# Designing a nanobody against a GntR family regulator

The target is a GntR family transcriptional regulator from Traorella.

Target sequence: MFVIQTKDDTPVYIQLQHQVLDYIALGILRKDDQLPSVRTLSKELGINPNTVAKAYSNLEMQGYVYTVPAKGVFVKSENVTDLVYEHKLEELKTKMADCKNVGIKKEKILEVVNKVYKEDDGYAKG

Starting nanobody: QVQLQESGGGLVQAGSSLRLACAATGSDFKFYRMGWYRQAPGKQRGMVAIIRPNDITNYADSVKGRFTISRDNAKNTVYLQMNSLKPEDTATYYCHAKLVARSGPDSDNYRYWGQGTQVTVSS

Co-folded model of the target and the binder:
Amino acid sequence: MFVIQTKDDTPVYIQLQHQVLDYIALGILRKDDQLPSVRTLSKELGINPNTVAKAYSNLEMQGYVYTVPAKGVFVKSENVTDLVYEHKLEELKTKMADCKNVGIKKEKILEVVNKVYKEDDGYAKG
Amino acid sequence: QVQLQESGGGLVQAGSSLRLACAATGSDFKFYRMGWYRQAPGKQRGMVAIIRPNDITNYADSVKGRFTISRDNAKNTVYLQMNSLKPEDTATYYCHAKLVARSGPDSDNYRYWGQGTQVTVSS
Repeated sequence: MFVIQTKDDTPVYIQLQHQVLDYIALGILRKDDQLPSVRTLSKELGINPNTVAKAYSNLEMQGYVYTVPAKGVFVKSENVTDLVYEHKLEELKTKMADCKNVGIKKEKILEVVNKVYKEDDGYAKG
Repeated sequence: QVQLQESGGGLVQAGSSLRLACAATGSDFKFYRMGWYRQAPGKQRGMVAIIRPNDITNYADSVKGRFTISRDNAKNTVYLQMNSLKPEDTATYYCHAKLVARSGPDSDNYRYWGQGTQVTVSS
């Protein structure tokens, strides 16, 4: 279910949070679906249980999941997919504003958008 | 991790239909964006159709309205229904899988390919 990338500078608990949000956006995790237990997931990934617990706690604080004592952690309400979409677009907006603040031109940003959306069109790499 | 095996290719006449299948093993299919790519001799491998876990699809313009991608999560299989086949559709068709997890840098290679199945459309 989850993949940890050791070459990624992103902290492991943030990697887990991002993957949960992606699975919600993709309909893999839906309202009231149960996430893997902290014990099960930490064992499968070979990571500290506190790292998994931190990721789940942050997701709950952000309104994506809820905890039922003695039962586990579950995906929240029906609108959670829209909340994830809005979150991703706000992150994009923030990054674009950062680029603008250091003088990156709109045309360069549009080139990056085009490149990202063309990545799936063909495989002539190189 | 994931291994992909295509089937259903063959030699057919223009106007005919074929259904390609790609069976995935070694991983749970629902975590992957699945797709079909094709390559004719001397050409680049090009996207034909993609399906995401939420069933959002994309198609190459040249196949829209003629080809349909679908998936069966219980069988870990993705299909390409190819109708109204043309000689220009002649190519090796490759199944493609990409893990939908996006927590790594751009250099991460979570893409997997099948061995390909030949589709030949005669006029």

Nothing here is measured in a lab: structures and outcomes alike are computed predictions.

## Mutant 1: P53Y and P105H

With each chain numbered sequentially, binder Pro53 in CDR2 rests against target Leu26 and Ile28, while Pro105 in CDR3 has no steady partner. What do P53Y and P105H do to the starting design?

Result: The modelled interaction gets much weaker, and the mutant cannot be placed reliably on the target. Tyrosine may be too bulky for proline's spot, though either lost proline could alter a loop. The starting design remains the incumbent.

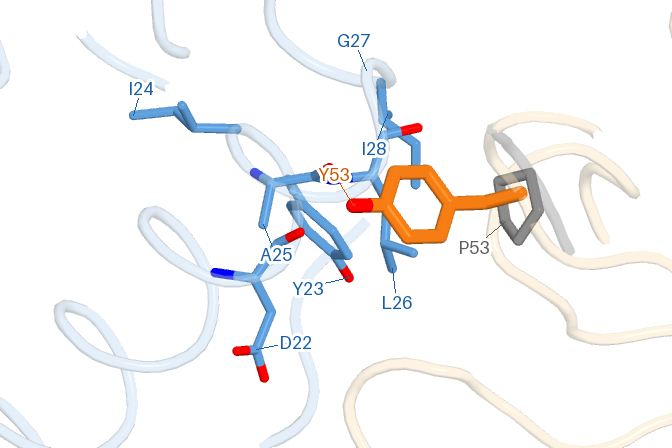
P53Y overlaid on the earlier pose near target Leu26 and Ile28, with the old side chain gray, the new one orange and target residues blue. Here and below, any dashes link polar atoms that lie close in one sampled model; a bond that most other predictions lack is treated as absent in the text.

## Mutant 2: K30M and N54Y

Binder Lys30 in CDR1 leans on target Ile28. Asn54 in CDR2 touches target Leu26, and their backbones share a hydrogen bond. How do K30M and N54Y fare?

Result: The calculation strongly disfavors the pair and finds no dependable pose. Asparagine readily adopts turn geometries that strain most residues, so tyrosine might distort the backbone pairing, but K30M could also contribute.

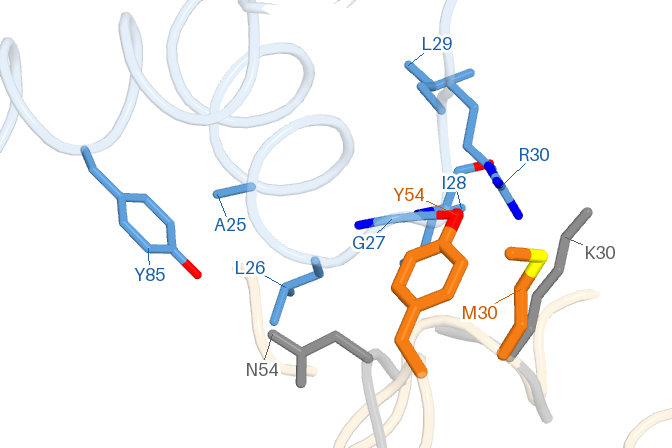
N54Y and K30M superimposed on the earlier pose, near target Leu26 and Ile28.

## Mutant 3: G104K, P105R and R111M

In the binder's CDR3, Gly104 and Pro105 make no lasting contact. Arg111 in the same loop forms a salt bridge with target Asp120, and both touches and hydrogen-bonds to target Tyr123. What follows from G104K, P105R and R111M?

Result: The predicted effect is positive, and all three edits enter the incumbent. Met111 gives up the polar bonds but stays against target Tyr123, Lys104 reaches target Asp8, and Arg105 has no steady partner. Binder Arg33 and Gln39 gain packing against target Asp120 and Lys125, respectively, and binder Asn54 adds a hydrogen bond to the backbone of target Ala25. Methionine suits an aromatic neighbor and lysine an acidic one, so either could contribute.

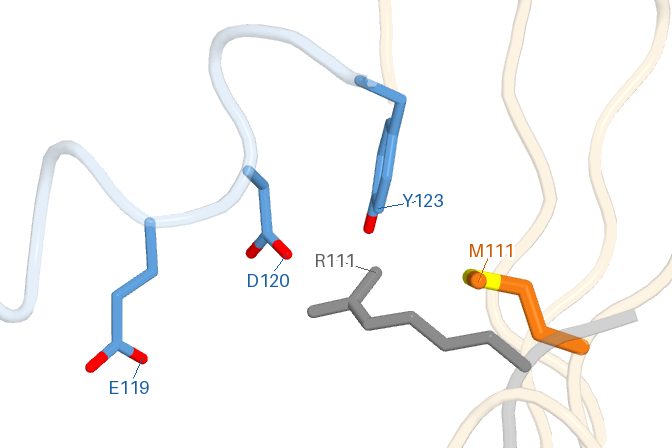
R111M beside target Glu119, Asp120 and Tyr123.

## Mutant 4: R52F, K104P and Y110D

Binder Arg52 in CDR2 grazes target Leu26. In CDR3, Lys104 meets target Asp8 and Tyr110 lies against target Val3. How does the calculation judge R52F, K104P and Y110D?

Result: The set is predicted to be very harmful, with no trustworthy pose to inspect. Removing positive charge near target Asp8 and putting a carboxylate beside the nonpolar Val3 are both plausible costs.

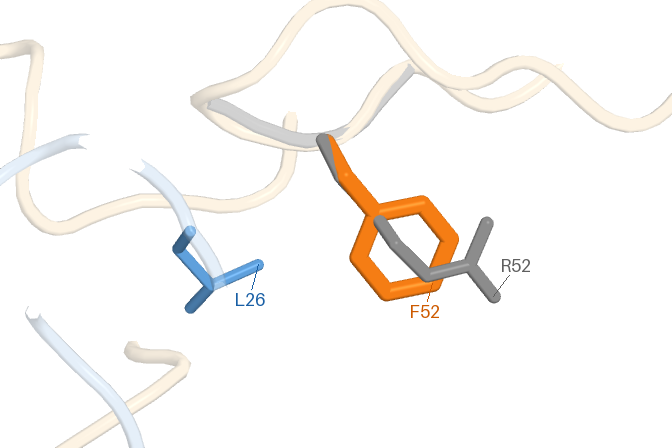
R52F laid onto the earlier pose beside target Leu26.

## Mutant 5: N54W and K104V

Binder Asn54 hydrogen-bonds to the target backbone at Ala25 and Leu26, and binder Lys104 contacts target Asp8. What happens with N54W and K104V?

Result: The predicted effect is strongly negative, and the binder's position becomes uncertain. Tryptophan probably cannot mimic the small amide's bond to target Ala25, while valine offers the target's Asp8 no complementary charge.

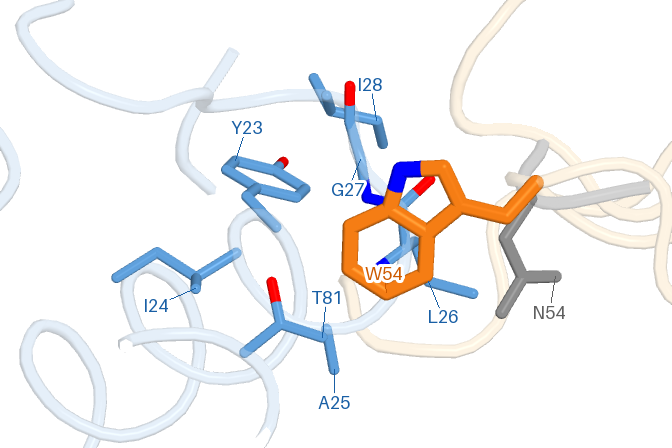
N54W overlaid on the earlier pose near target Ala25, Leu26 and Gly27.

## Mutant 6: N54S and V100T

Binder Asn54 bonds to target Ala25 and Leu26, while Val100 in CDR3 nestles against target Tyr23 and Leu26. What is the effect of the small hydroxyl-bearing side chains in N54S and V100T?

Result: The modelled interaction weakens sharply, leaving no reliable pose. Added bulk cannot be the explanation here. Serine may fall short of asparagine's hydrogen bond, or threonine may be too polar for valine's surroundings.

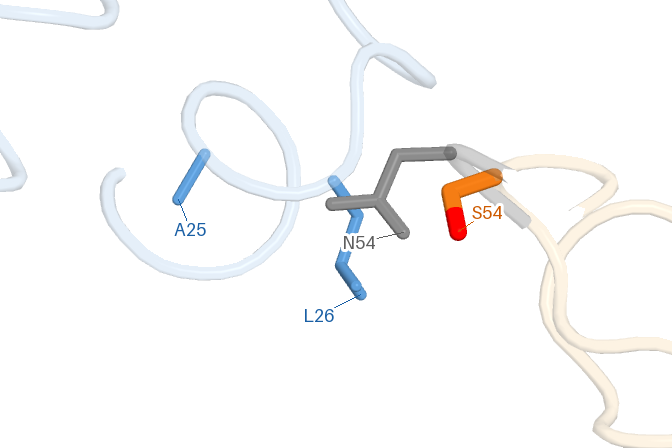
N54S beside target Ala25 and Leu26.

## Mutant 7: F31L and A101T

Binder Phe31 in CDR1 sits against target Met1, Tyr23 and Ile28. Ala101 in CDR3 only brushes target Val3, Gln19 and Tyr23. Where do F31L and A101T leave the design?

Result: The pair is predicted to be harmless but no real help, so the incumbent stays. Leu31 keeps phenylalanine's partners, Thr101 skims target Val3, and binder Lys104 loses target Asp8. Position 31 seems not to need an aromatic ring.

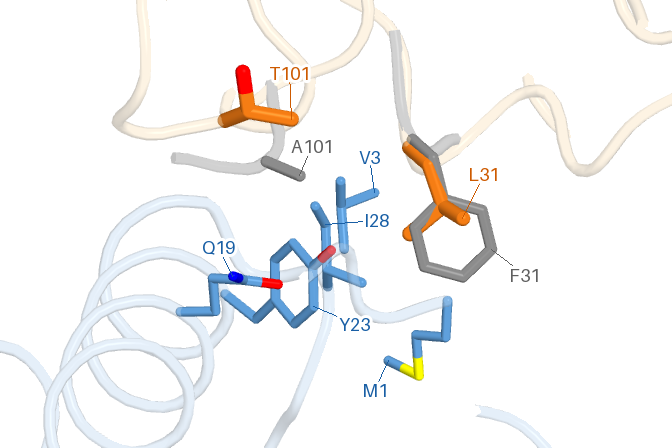
F31L and A101T among target Met1, Val3, Gln19, Tyr23 and Ile28.

## Mutant 8: Y32W, V100F and Y110F

Binder Tyr32 in CDR1 has no steady partner. In CDR3, Val100 contacts target Tyr23 and Leu26, and Tyr110 contacts target Val3. How do Y32W, V100F and Y110F perform?

Result: They are heavily disfavored by the calculation. None of the new rings holds a lasting contact, and binder Lys30, Gln39 and Lys104 lose their packing too. One possibility is that Phe100 does not fit valine's space and shifts the binder.

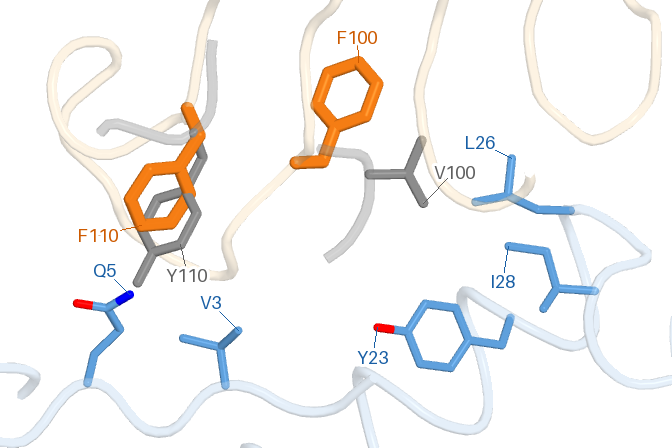
V100F and Y110F with target Val3, Gln5, Tyr23, Leu26 and Ile28.

## Mutant 9: R102T and S103Y

In the binder's CDR3, Arg102 touches and hydrogen-bonds to target His18, while Ser103 rests on target Gln5. What comes of R102T and S103Y?

Result: The modelled interaction is about unchanged, and neither edit is kept. Thr102 has no steady contact, but Tyr103 lies against target Thr10, Gln15 and His18, hydrogen-bonding to Thr10. Binder Ala101 gains target Asp22 as binder Val100 loses target Tyr23. The gains and losses may simply cancel.

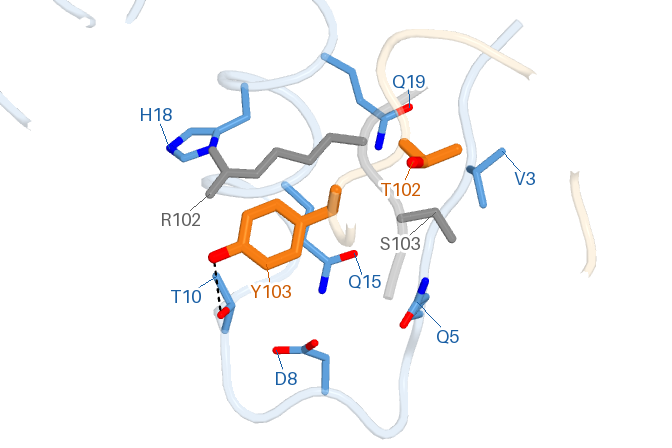
S103Y and R102T near target Gln5, Thr10, Gln15 and His18.

## Mutant 10: N54V and H96V

Binder Asn54 bonds to the backbone of target Ala25 and Leu26, and His96, at the base of CDR3, presses against target Tyr123. What do N54V and H96V bring?

Result: A large negative effect is predicted, with no dependable placement of the binder. Valine has neither an amide nor a ring, so the edits may disturb separate parts of the interface at once.

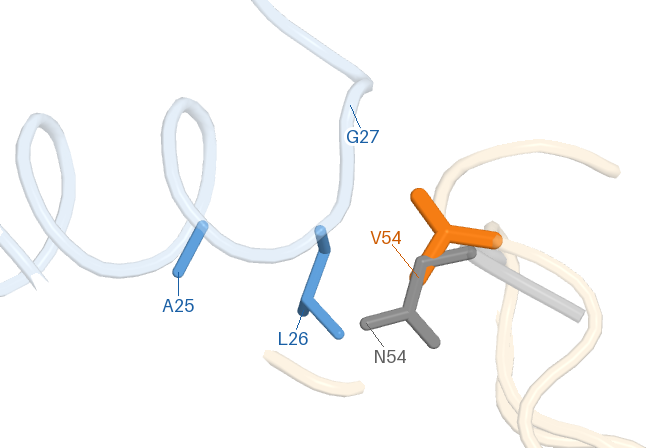
N54V superimposed on the earlier pose beside target Ala25, Leu26 and Gly27.

## Mutant 11: D55E and S103P

Binder Asp55 in CDR2 makes no lasting contact, and Ser103 in CDR3 touches target Gln5. How does a mutant with D55E and S103P compare with the incumbent?

Result: The modelled interaction gets stronger, and both edits are carried forward. Pro103 lies against target Val3, Gln5 and Gln19, while Glu55 remains unpartnered. Binder Arg102 gains target Tyr23 and binder Arg105 gains target Val3, although the binder's Gln39 and Val100 lose their packing. Proline may hold CDR3 in a shape suited to this surface, but its effect is not separated from that of D55E.

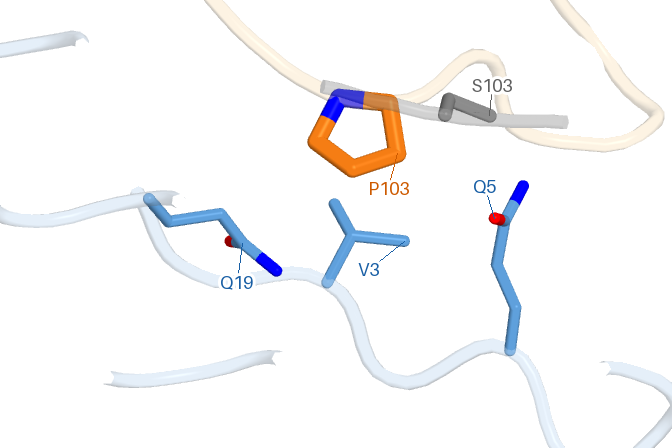
S103P with target Val3, Gln5 and Gln19.

## Mutant 12: N54L and R102V

Binder Asn54 retains its bonds to target Ala25 and Leu26, and binder Arg102 now lies against target Tyr23. What happens when N54L and R102V make both positions nonpolar?

Result: The edits are predicted to be very harmful, and no convincing pose emerges. Leucine is near asparagine in size, which suggests that polarity or backbone preference matters at 54. Valine may also be too short to reach the target's Tyr23.

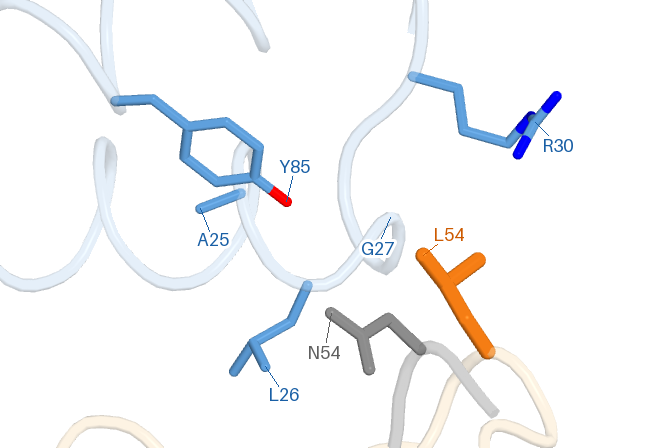
N54L near target Ala25, Leu26, Gly27, Arg30 and Tyr85.

## Mutant 13: R33S and V100Q

Binder Arg33 in CDR1 forms a close salt bridge with target Asp120, while binder Val100 now only grazes target Leu26. How do R33S and V100Q affect the interaction?

Result: It becomes far weaker in the model, and the pose is unresolved. Serine cannot replace the salt bridge, a likely cost, and polar glutamine may be a poor neighbor for the target's Leu26.

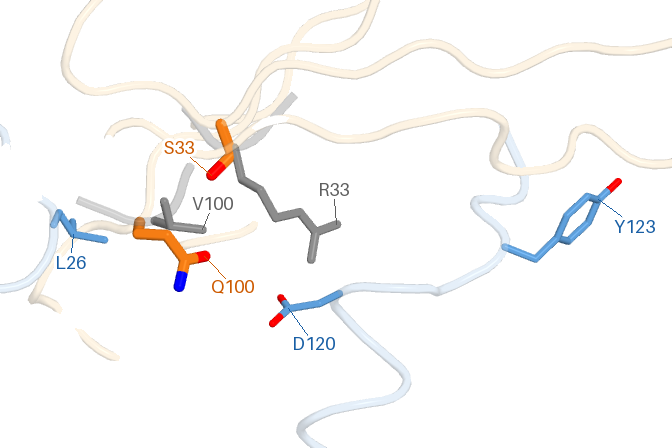
R33S and V100Q with target Leu26, Asp120 and Tyr123.

## Mutant 14: N54M and I56L

In the binder's CDR2, Asn54 bonds to target Ala25 and Leu26, and Ile56 lightly touches target Tyr85. What is the verdict on N54M and I56L?

Result: The calculation strongly disfavors them and gives no reliable pose. Methionine is flexible but lacks the amide. Since Ile56 makes so little contact, losing Asn54 is the likelier cause.

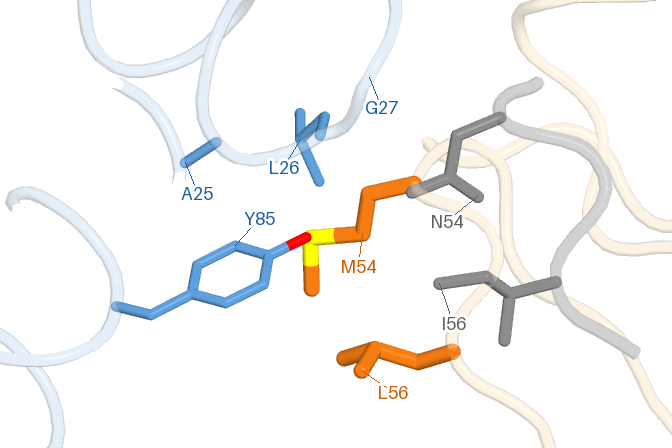
N54M and I56L beside target Ala25, Leu26, Gly27 and Tyr85.

## Mutant 15: K30S, P103S and K104L

Binder Lys30 leans on target Ile28. In CDR3, Pro103 covers target Val3, Gln5 and Gln19, and Lys104 skims target Gln5. What do K30S, P103S and K104L change?

Result: The predicted effect is markedly negative, and new contacts cannot be assigned. An earlier incumbent also had Ser103, so that reversal alone seems unlikely to explain the lost pose. Removing the lysines probably adds to the cost.

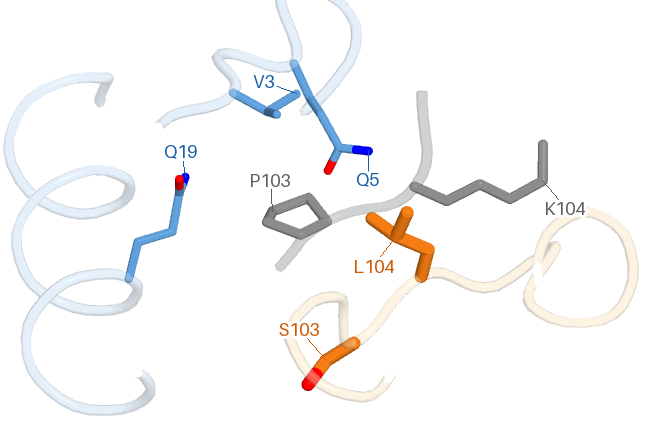
P103S and K104L laid onto the earlier pose near target Val3, Gln5 and Gln19.

## Mutant 16: F31L and V100I

Binder Phe31 now rests against target Tyr23 and Ile28, and binder Val100 makes glancing contact with target Leu26. How do F31L and V100I fare together?

Result: The calculation favors this mutant, which becomes the incumbent. Ile100 settles against target Leu26, while Leu31 keeps target Tyr23 only. Binder Gln44 gains target Tyr123. Binder Arg102 hydrogen-bonds to the backbone of target Met1 and contacts target Val3, which binder Pro103 releases. F31L was part of a neutral pair earlier, so isoleucine's extra reach is a plausible source of the gain, though it is not tested alone.

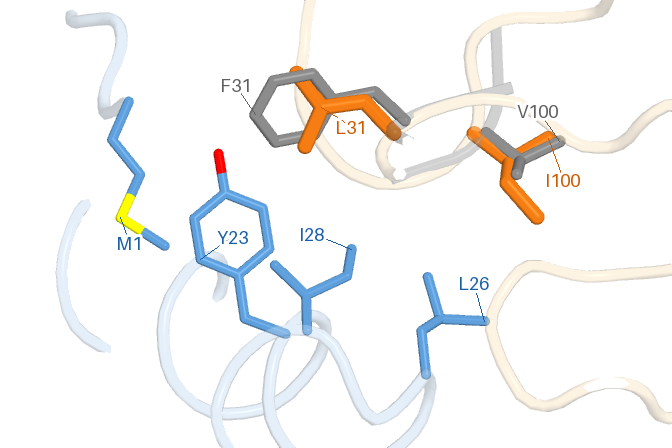
F31L and V100I among target Met1, Tyr23, Leu26 and Ile28.

## Mutant 17: R52E, N54Q and Y110L

On the binder, Arg52 now has no steady partner, Asn54 bonds to target Ala25 and Leu26, and Tyr110 just brushes target Gln5. What follows from R52E, N54Q and Y110L?

Result: The modelled interaction gets much weaker, with no credible pose. Glutamine keeps the amide, but its extra length may misplace it. The charge reversal at 52 and the lost ring at 110 could matter as well.

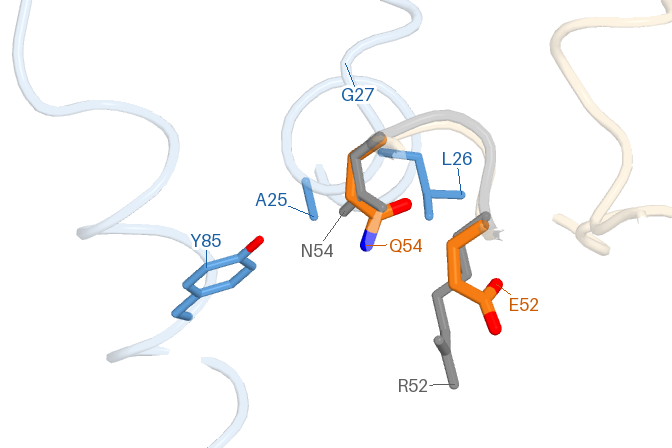
N54Q and R52E overlaid on the earlier pose near target Ala25, Leu26, Gly27 and Tyr85.

## Mutant 18: I100Y and M111L

In the binder's CDR3, Ile100 lies against target Leu26 and Met111 against target Tyr123. What is the effect of I100Y and M111L?

Result: The pair is predicted to be highly harmful, so the incumbent stands. Tyr100 still meets target Leu26, but Leu111 hardly reaches target Tyr123. Binder Lys30, Arg33 and Ala101 lose packing against target Ile28, Asp120 and Tyr23, respectively. The large ring may nudge the binder out of place, and branched leucine may lack methionine's reach.

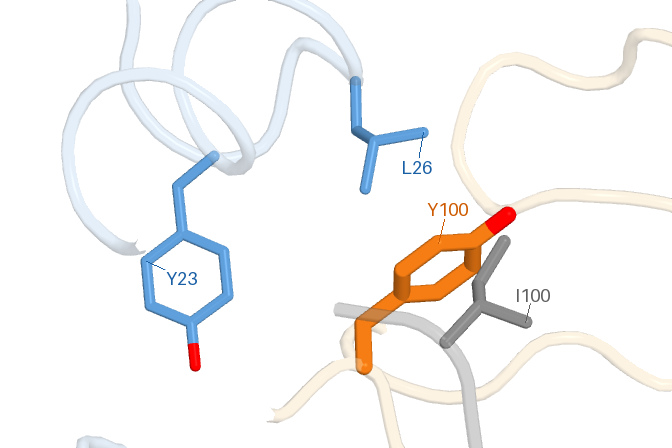
I100Y beside target Tyr23 and Leu26.

## The best design and what the target wants

Mutant 16 is the best overall, with a modelled interaction far stronger than the starting design's. It carries F31L, D55E, V100I, S103P, G104K, P105R and R111M.

Final sequence: QVQLQESGGGLVQAGSSLRLACAATGSDFKLYRMGWYRQAPGKQRGMVAIIRPNEITNYADSVKGRFTISRDNAKNTVYLQMNSLKPEDTATYYCHAKLIARPKRDSDNYMYWGQGTQVTVSS

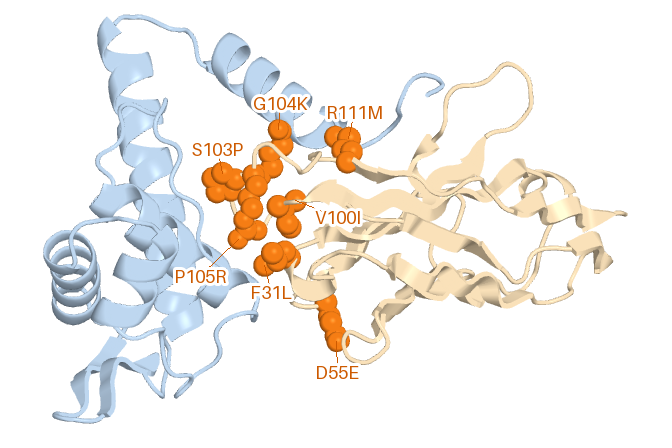
The whole final complex, with the target pale blue, the binder pale orange and side chains that differ from the start as orange spheres.

Around target Tyr23, Leu26 and Ile28, the predictions favor modestly sized nonpolar side chains: binder Pro53, Ile100 and Ala101, with leucine or phenylalanine at 31 and Lys30 alongside. They also favor keeping binder Asn54, which hydrogen-bonds to the target backbone at Ala25 and Leu26.

Near the target's C-terminus, the favored design pairs positive charges with acids: binder Arg33 with target Asp120, and binder Lys98 with target Glu119 and Asp120. The binder's framework residues Tyr37, Met47 and Arg45 hydrogen-bond to the backbone of target Asp120, Asp121 and Tyr123, respectively. Binder Tyr37, Gln44, His96, Met111 and Trp113 surround that tyrosine, and position 111 appears to need reach more than charge.

Toward the target's N-terminus, the predictions favor a CDR3 with proline at 103 and long arginine side chains at 102 and 105, together covering target Met1, Val3, Gln5 and Gln19.

The calculation disfavors every mutant that replaces binder Asn54 or puts an aromatic or polar side chain at 100, as well as those that remove Arg33 or enlarge Pro53. Each of these edits comes with others, so the repeated patterns at 54 and 100 are the best-supported guides to what to avoid.